Designing a minibinder against the antitoxin YwqK

The target is YwqK, the antitoxin of the YwqJK toxin-antitoxin module from Actinopolyspora biskrensis. The sequence used here may represent one domain of the protein.

Target sequence: MSMLFRLKSSLGRGVMFRITEDEVESGFDETALYQGFPFTGEVVEETRGGVLVALTTYVDGVPDGVTKEWYPDGAKRSEGYNSRGRAIGTHVEWHKNGTLAREARFSDTGGYLGQRRWDDDGTLTLDDF

The site lies mostly on strands and loops. It includes an acidic stretch from Glu21 to Glu30, the nearby Gln35, Gly36 and Phe37, and a second patch around Glu45 and Glu69. The binder has 88 residues and faces this site with a β-sheet and its loops.

Starting binder: GDPELLEELKVTLDGHRVRARLYSNPANPRTARLNVRIFGVILPEEEAREILEQVARRLGLRVIRARYFQKGRYPNRSTELVAEVAPA

In silico complex, binder last:
């Protein structure tokens, strides 16, 4: 049995391994794999200049925990949470100028509950609650 | 058992940067899993499957089944196929 890639198991929480998105591969069931194994930890995506633009937390190859995006200049772009591969709670997006762009809500089991959208001057453009 | 990486191929096909990785299948050693990543583009599924077939031929493999995925976030978008394969 290979001991490779067993970086998280003994602690259980608080220690997250981070890999880049281009090293993540899909299984047939859409499970995120790292070197053939379901991945637990953070998957990040960076610009060529090394600026973080995306982070998604996985447990056993499935999105579970925080997910965040940034614009290339470092401003927040989105933030939300997943549970067992489904969006839960509130997911927020911001325009590049930092104003709210979208708020979407999901049930604790991942059911879509509605959304609001704004343009970049703060004008409400969609209210689907 | 654990799947093992058997082969990695990095090549330019049809102007696209392509990475292929072939993994053993301990549960069924007559087949393997082939992951093909096409960087920099979201190709239509039909075109992506043509690239998968070119990769499989280079490796002496036939494709039994495959799934198509769109990967990455703007601006780092890519296309992926995962295939079950066997010797041609």
């Amino acid at each position: 049995m290979s001991m490779l890639f067993r970086l998280k198991s003994s602690l259980g929480r608080g220690v997250m391994f981070r890999i880049t998105e281009d090293e993540v591969e899909s299984g047939f069931d859409e499970t995120a794999l790292y070197q053939g194994f379901p991945f637990t930890g953070e998957v990040v995506e960076e610009t060529r200049g090394g600026v973080l633009v995306a982070l998604t937390t996985y447990v056993d190859g499935v999105p579970d925990g925080v997910t965040k995006e940034w614009y290339p200049d470092g401003a927040k772009r989105s933030e939300g949470y997943n549970s067992r591969g489904r969006a839960i709670g509130t997911h927020v997006e911001w325009h590049k100028n930092g104003t709210l762009a979208r708020e979407a809500r999901f049930s604790d089991t991942g059911g879509y509950l509605g959304q609001r959208r704004w343009d970049d001057d703060g004008t409400l453009t969609l209210d689907d609650f | 058992g654990d799947p093992e990486l058997l082969e990695e191929l990095k090549v330019t096909l049809d102007g696209h940067r392509v990475r292929a990785r072939l993994y053993s299948n301990p549960a069924n050693p007559r087949t393997a899993r082939l992951n093909v990543r096409i960087f920099g583009v979201i190709l239509p599924e039909e075109e992506a499957r043509e690239i998968l077939e070119q990769v499989a031929r280079r490796l002496g493999l036939r494709v039994i089944r495959a799934r198509y995925f769109q990967k990455g976030r703007y601006p780092n978008r890519s296309t992926e196929l995962v295939a079950e394969v066997a010797p041609a």

All structures and outcomes here come from computation, and none was measured by experiment. Each variant makes one change to the current lead, which at first is the starting binder, and is compared with it.

1. What happens when binder Arg65, on strand 4, changes to Lys? Prediction: the variant scores level with the current lead and is not kept. Lys lies against target Phe28 as Arg does, suggesting that either long side chain can cover the ring. Binder Tyr23 loses touch with target Gln35 at no evident cost.

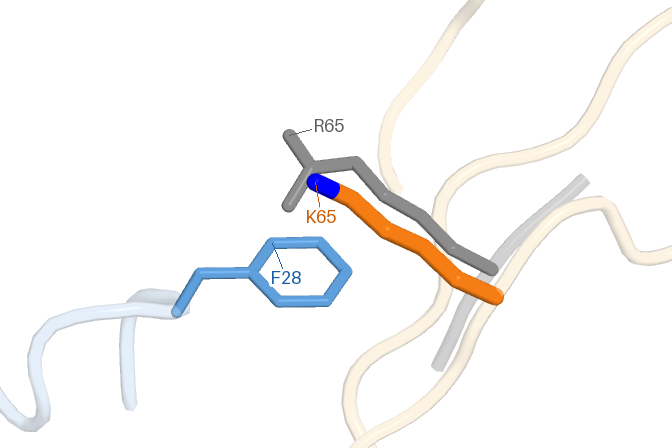
Arg65 to Lys beside target Phe28, with the old side chain gray, the new one orange and target residues blue. In every panel, a dashed line is a polar contact in that particular model; a bond that most other predictions lack is treated as absent in the text.

2. How does changing Glu80 to Ala, on binder strand 5, affect the complex? Prediction: the modelled interface is about as good as before, and Glu stays. Glu80 touches target Glu25 and Ser26 and hydrogen-bonds to the side chain and backbone of Ser26. Ala makes no lasting contact, so these interactions appear dispensable, however useful they look.

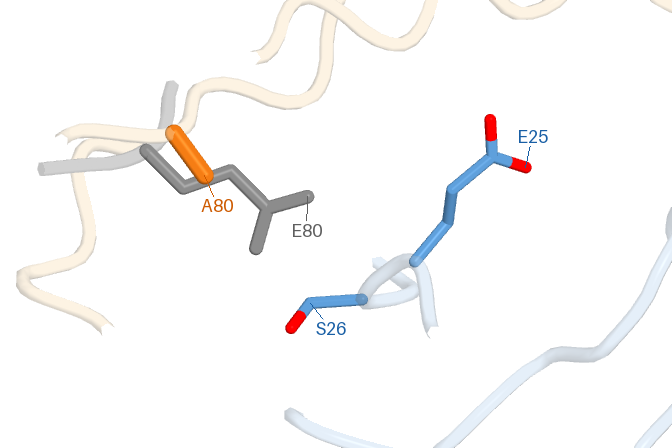
Glu80 to Ala, with target Glu25 and Ser26.

3. What follows from Asn35 to Glu on binder strand 3? Prediction: the complex is strongly destabilized, and the change is rejected. Asn35 rests against target Glu25 and hydrogen-bonds to the backbone of Ser26. The variant cannot be placed on the target with confidence, so its contacts are unknown. Plausibly, giving up the amide's hydrogen-bond donor and putting a negative charge beside Glu25 are both costly.

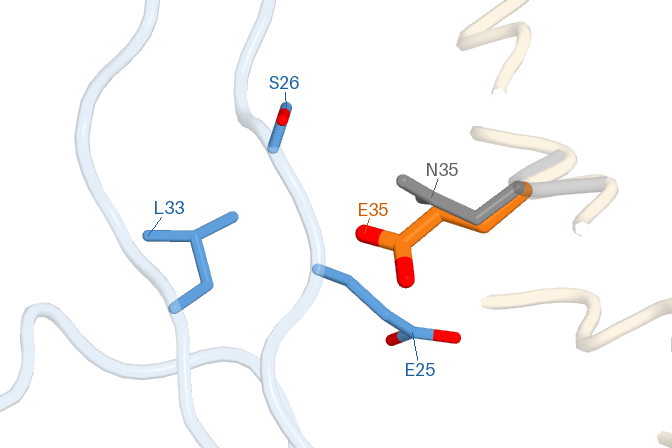
Asn35 to Glu, overlaid on the earlier design's pose, with target Glu25, Ser26 and Leu33.

4. What does Glu80 to Pro do to the binder? Prediction: the variant scores far below the current lead and is dropped. Pro makes no lasting target contact, and the backbone of binder Arg73 loses its hydrogen bond to target Glu45. Since Ala also gives up the Glu80 contacts, the likelier cause is that Pro, with its rigid ring and missing backbone NH, distorts the strand.

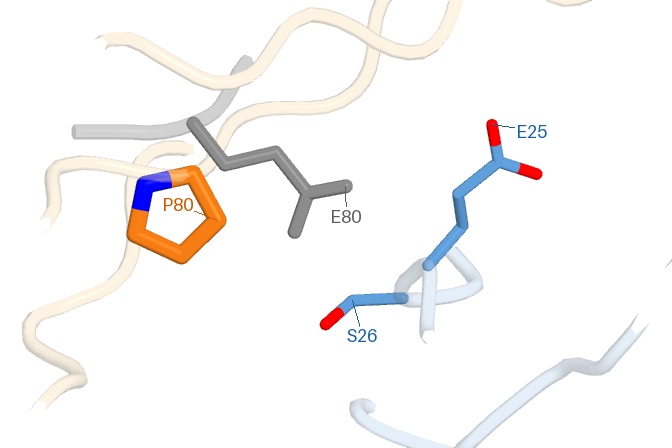
Glu80 to Pro, with target Glu25 and Ser26.

5. How does Glu84 to Pro, farther along binder strand 5, fare? Prediction: binding is impaired, so Glu84 remains. Pro still touches target Phe28, but binder Arg65 and Arg67 no longer lie against that ring, which binder Arg33 now meets. Binder Tyr23 also leaves target Gln35. Proline may be disturbing the sheet that surrounds Phe28.

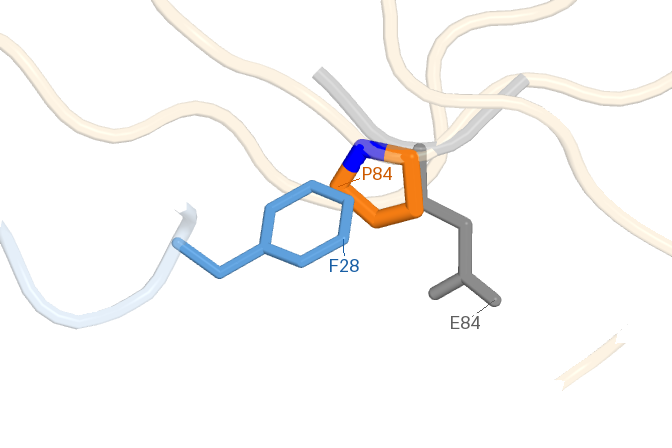
Glu84 to Pro, with target Phe28.

6. What about Asp2 to Pro, in the binder's N-terminal loop? Prediction: affinity is essentially unchanged, and the current lead stands. Both residues rest against target Phe37, so the contact does not seem to need a charge. A loop at the chain's end can probably accommodate proline more easily than a strand can.

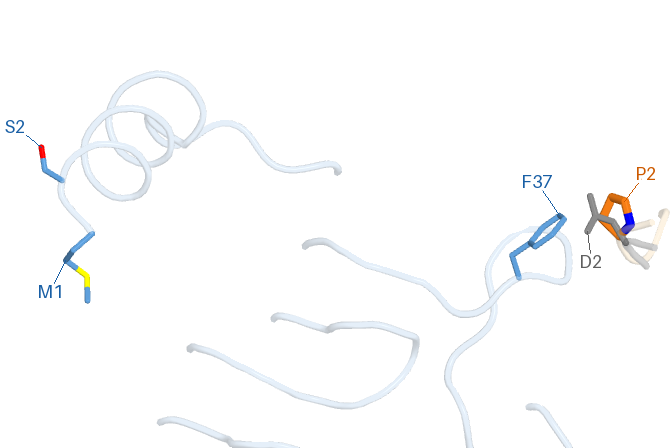
Asp2 to Pro, with target Met1, Ser2 and Phe37.

7. What is the effect of Glu80 to Val in the binder? Prediction: the modelled interface deteriorates sharply, and the variant is discarded. No reliable bound arrangement emerges, leaving no contacts to inspect. Val normally suits strands, and Ala shows that the hydrogen bonds to target Ser26 can be spared. Perhaps a side chain branched so near the backbone crowds this spot.

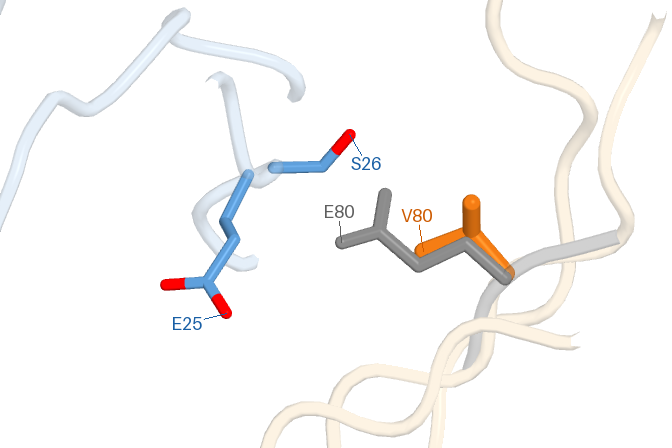
Glu80 to Val, overlaid on the earlier design's pose, with target Glu25 and Ser26.

8. How does the complex respond to Arg19 to Gln on binder strand 2? Prediction: affinity decreases, and Arg is retained. Arg19 forms a salt bridge with target Glu23 and a hydrogen bond to the backbone of Asp22. Gln keeps neither and only grazes target Glu25. Being shorter and neutral, it probably lacks the reach and charge that suit this acidic stretch.

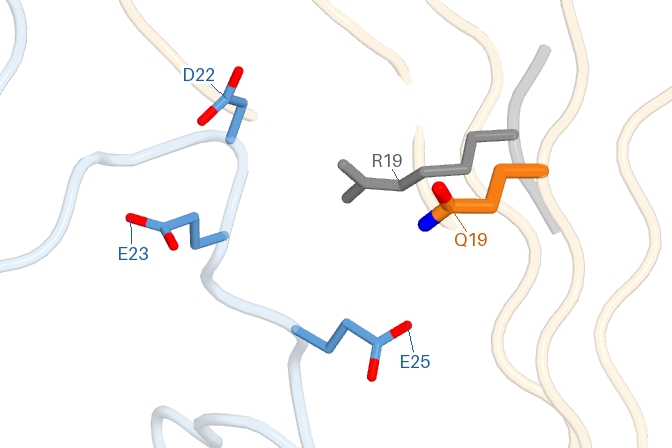
Arg19 to Gln, with target Asp22, Glu23 and Glu25.

9. What comes of Arg21 to Gly, also on binder strand 2? Prediction: this variant scores below the current lead and is set aside. Arg21 lies along target Glu25 and forms salt bridges with it and Glu23. Gly hardly reaches Glu25, and binder Tyr23 loses contact with target Gln35. Removing the side chain uncovers target surface, and glycine's flexibility may also loosen the strand.

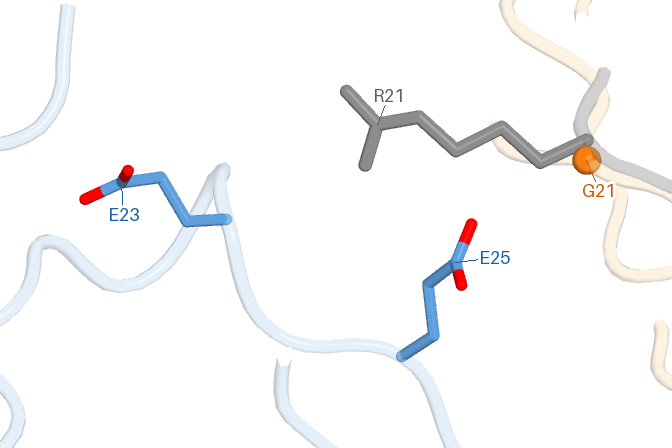
Arg21 to Gly, with target Glu23 and Glu25.

10. Where does Glu80 to Gln leave the binder? Prediction: the complex is destabilized, so the change is not adopted. Gln hydrogen-bonds to the backbone of target Val24 and Ser26, giving up the Ser26 side chain. Elsewhere, binder Pro3 reaches target Phe37, binder Pro75 meets target Thr47, and binder Arg37 bonds to the backbone of target Glu21. These contacts do not explain why Gln does worse than either Glu or Ala.

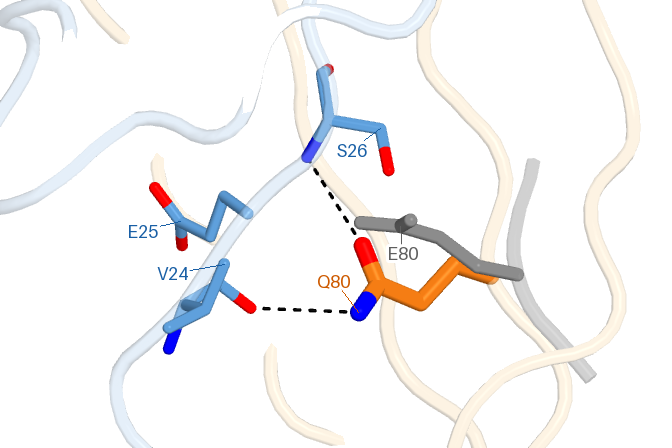
Glu80 to Gln, with target Val24, Glu25 and Ser26.

11. What results from Phe69 to Glu on binder strand 4? Prediction: the modelled interface deteriorates, and Phe stays. The ring covers target Ser26 and Glu30, whereas Glu only hydrogen-bonds to Ser26. Binder Arg65 and Arg67 slip off target Phe28, and binder Tyr23 off Gln35. New contacts, from binder Arg33 to target Gly27 and Phe28 and from binder Arg19 to target Glu25, do not compensate. Losing a broad ring and adding an acid near target Glu30 may both contribute.

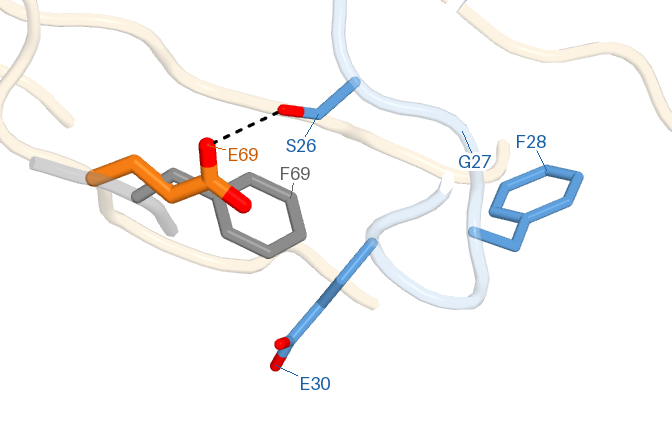
Phe69 to Glu, with target Ser26, Gly27, Phe28 and Glu30.

12. What happens with Tyr23 to Trp on binder strand 2? Prediction: binding improves, and this variant becomes the current lead. Like Tyr, Trp hydrogen-bonds to target Glu25 and lies over Gln35 and Gly36, though it no longer presses against Glu25. Binder Pro3 gains contact with target Phe37, while binder Arg73 eases away from target Glu69. The larger ring may fit better over the surface that glycine leaves open, while its NH still serves as a donor.

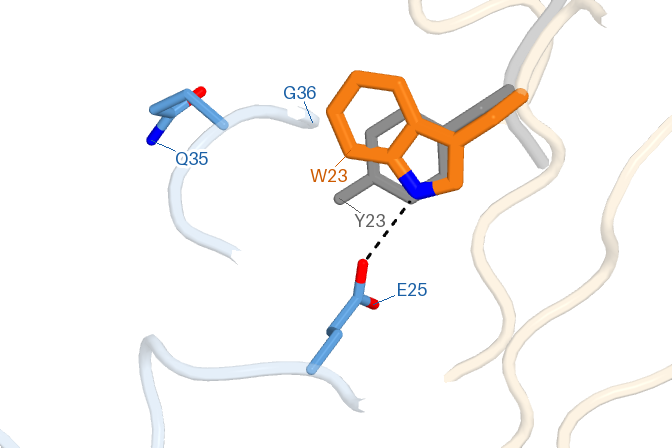
Tyr23 to Trp, with target Glu25, Gln35 and Gly36.

13. With Trp23 in place, how does binder Arg21 to Lys compare? Prediction: the two designs score about the same, and Arg remains. Lys still lies against target Glu25 but forms no salt bridge, and binder Glu80 now sits close to the like charge of Glu25. Covering Glu25 may matter more at this position than pairing with its charge.

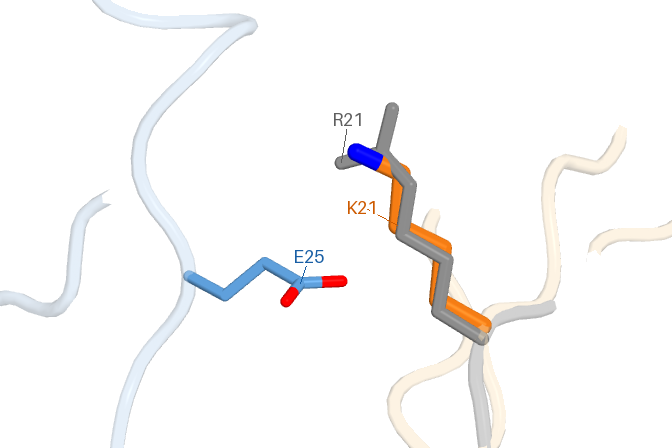
Arg21 to Lys, with target Glu25.

14. What does Pro75 to Glu, in the loop after binder strand 4, bring? Prediction: affinity increases, and the variant takes over as the current lead. Pro only brushes target Thr47, while Glu settles against Thr47 and Arg48 and hydrogen-bonds to the Arg48 backbone. Binder Arg73 gains a salt bridge with target Glu45, and binder Arg67 closes on target Glu30. Binder Lys71 shifts its hydrogen bond from target Ser26 to the Val24 backbone, which binder Arg37 releases. Greater reach and a freer loop could both help. Glu75 forms no salt bridge with Arg48, so charge pairing is not an evident cause.

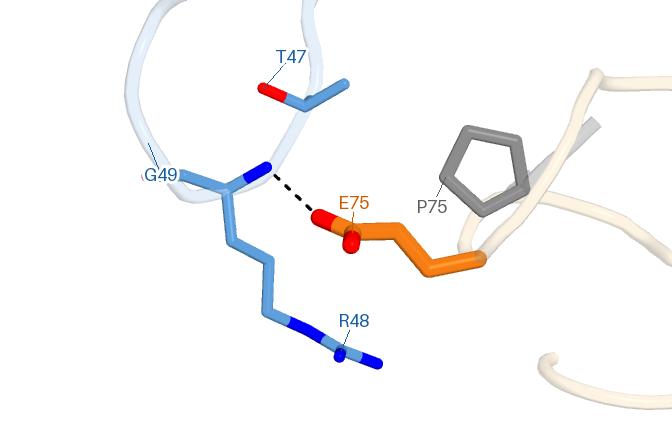
Pro75 to Glu, with target Thr47, Arg48 and Gly49.

15. How does Tyr74 to Phe, in the same binder loop, turn out? Prediction: the complex is neither stabilized nor destabilized appreciably, and Tyr is kept. Tyr touches target Val53 and Pro72 and hydrogen-bonds to Arg77 and the Trp70 backbone. Phe loses those bonds but nestles among Val53, Tyr71, Pro72 and Arg77, while binder Arg73 comes near the like-charged Arg77. The ring appears to be enough without its hydroxyl.

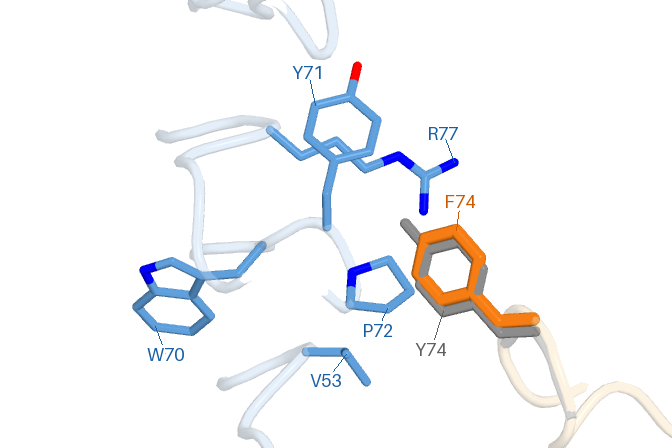
Tyr74 to Phe, with target Val53, Trp70, Tyr71, Pro72 and Arg77.

16. What is the result of binder Arg21 to Asn? Prediction: affinity holds roughly steady, and the current lead is unchanged. Asn stays against target Glu25 and replaces the salt bridge with a hydrogen bond. Together with Lys and Gly, this suggests that the position needs a side chain able to meet Glu25, charged or not, although Gly was tried in an earlier design.

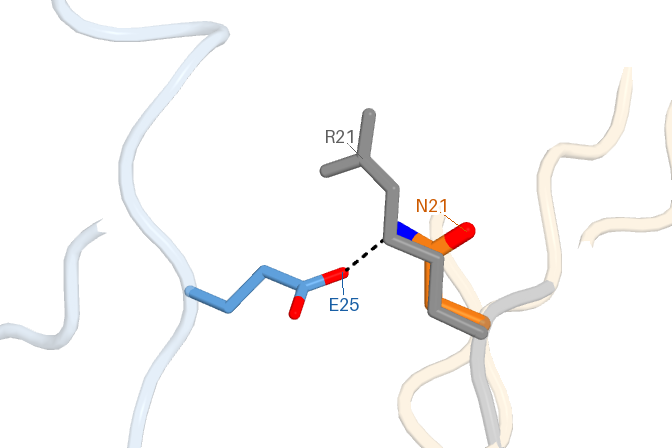
Arg21 to Asn, with target Glu25.

17. What follows when Gly72, in that loop after binder strand 4, changes to Ala? Prediction: binding is impaired, and Gly stays. Gly only skims target Glu21 and Glu45, and Ala makes no lasting contact. Binder Lys71 trades the target Val24 backbone for a salt bridge with Glu21. Binder Arg73 loses its backbone hydrogen bond to target Glu45 and gains a bond to Thr56, and binder Pro3 leaves target Gly36. Glycine probably permits a backbone shape that positions its neighbors well.

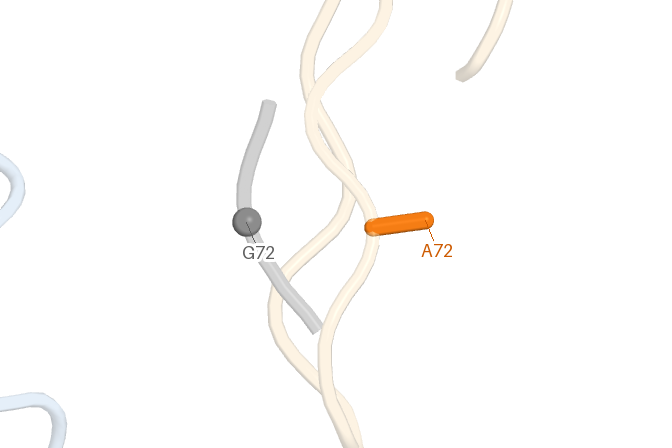
Gly72 to Ala, with the old binder overlaid on the new pose and no target residue near enough to draw.

18. How does Arg67 to Ala, on binder strand 4, affect the interface? Prediction: the variant scores on a par with the current lead and is not carried forward. Arg67 touches target Phe28 and Glu30, hydrogen-bonds to the Phe28 backbone and forms a salt bridge with Glu30. Ala keeps only the contact with Phe28, while binder Lys71 regains its bond to target Ser26. The polar contacts of Arg67 seem to add little overall.

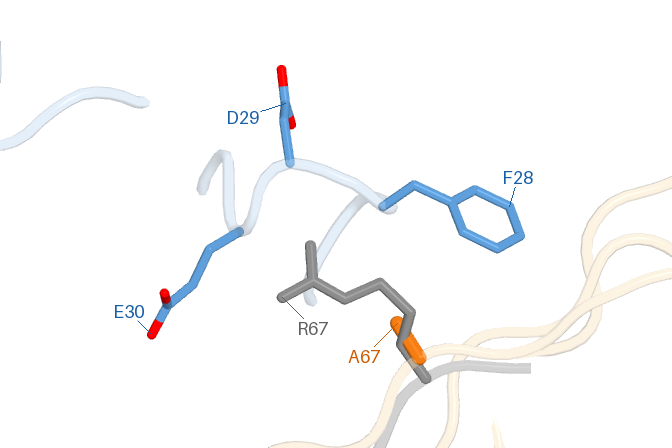
Arg67 to Ala, with target Phe28, Asp29 and Glu30.

19. What does binder Arg67 to Lys do? Prediction: the modelled interface neither improves nor deteriorates noticeably, so Arg stays. Lys preserves the contact with target Phe28, the bond to its backbone and the salt bridge with Glu30, and binder Arg33 also reaches Phe28. Arg, Lys and Ala all touch Phe28, which may be all this position needs to do.

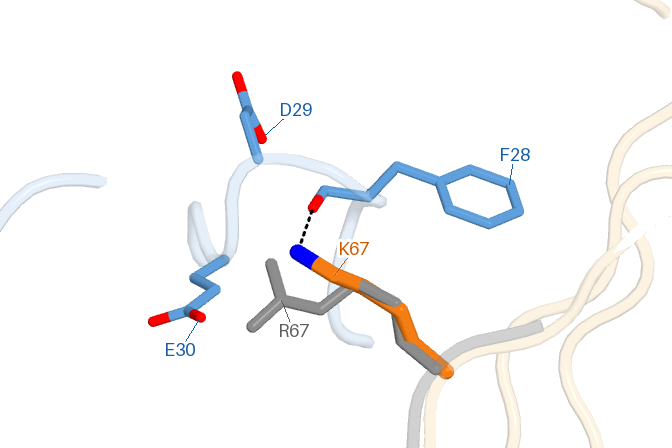
Arg67 to Lys, with target Phe28, Asp29 and Glu30.

The best design overall carries Tyr23 to Trp and Pro75 to Glu. It scores far above the starting binder, and its interface is predicted with confidence.

Final binder: GDPELLEELKVTLDGHRVRARLWSNPANPRTARLNVRIFGVILPEEEAREILEQVARRLGLRVIRARYFQKGRYENRSTELVAEVAPA

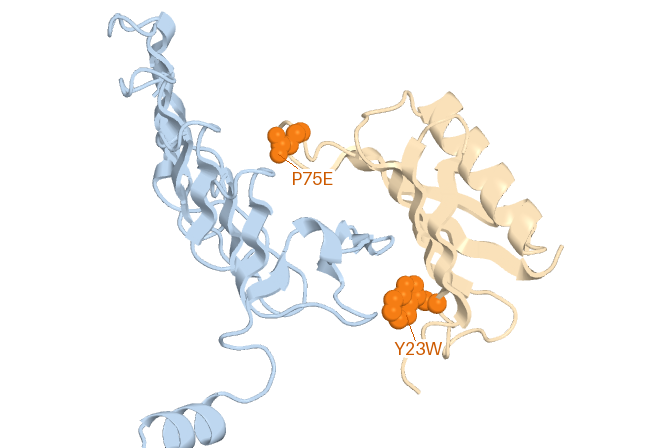
The whole final complex, with the target pale blue, the binder pale orange and the side chains that differ from the start as orange spheres.

What does this target want from a binder? Along its acidic stretch, the predictions favor hydrogen-bond donors and broad rings. On the binder, that means Trp23 over target Gln35 and Gly36, Asn35 at the Ser26 backbone, Phe69 across Ser26 and Glu30, and the long, basic Arg19 reaching Asp22. Binder position 21 needs a side chain that meets target Glu25, with Arg, Lys and Asn all serving.

At the second patch, the predictions favor a binder loop with Gly at 72, Tyr or Phe at 74 beside target Val53 and Pro72, and Glu at 75 against target Thr47 and Arg48. Binder Arg73 pairs with target Glu45 and Glu69, but was never varied. Around target Phe28 there is more freedom: binder position 65 accepts Arg or Lys, and 67 also accepts Ala.

The predictions argue against Glu at binder positions 35 and 69, Gln at 19, Gly at 21, Ala at 72, and Pro at strand positions 80 and 84. Binder position 80 is best left as Glu or Ala, since Gln lowers predicted affinity and Val lowers it sharply, even though the position's own contacts appear dispensable.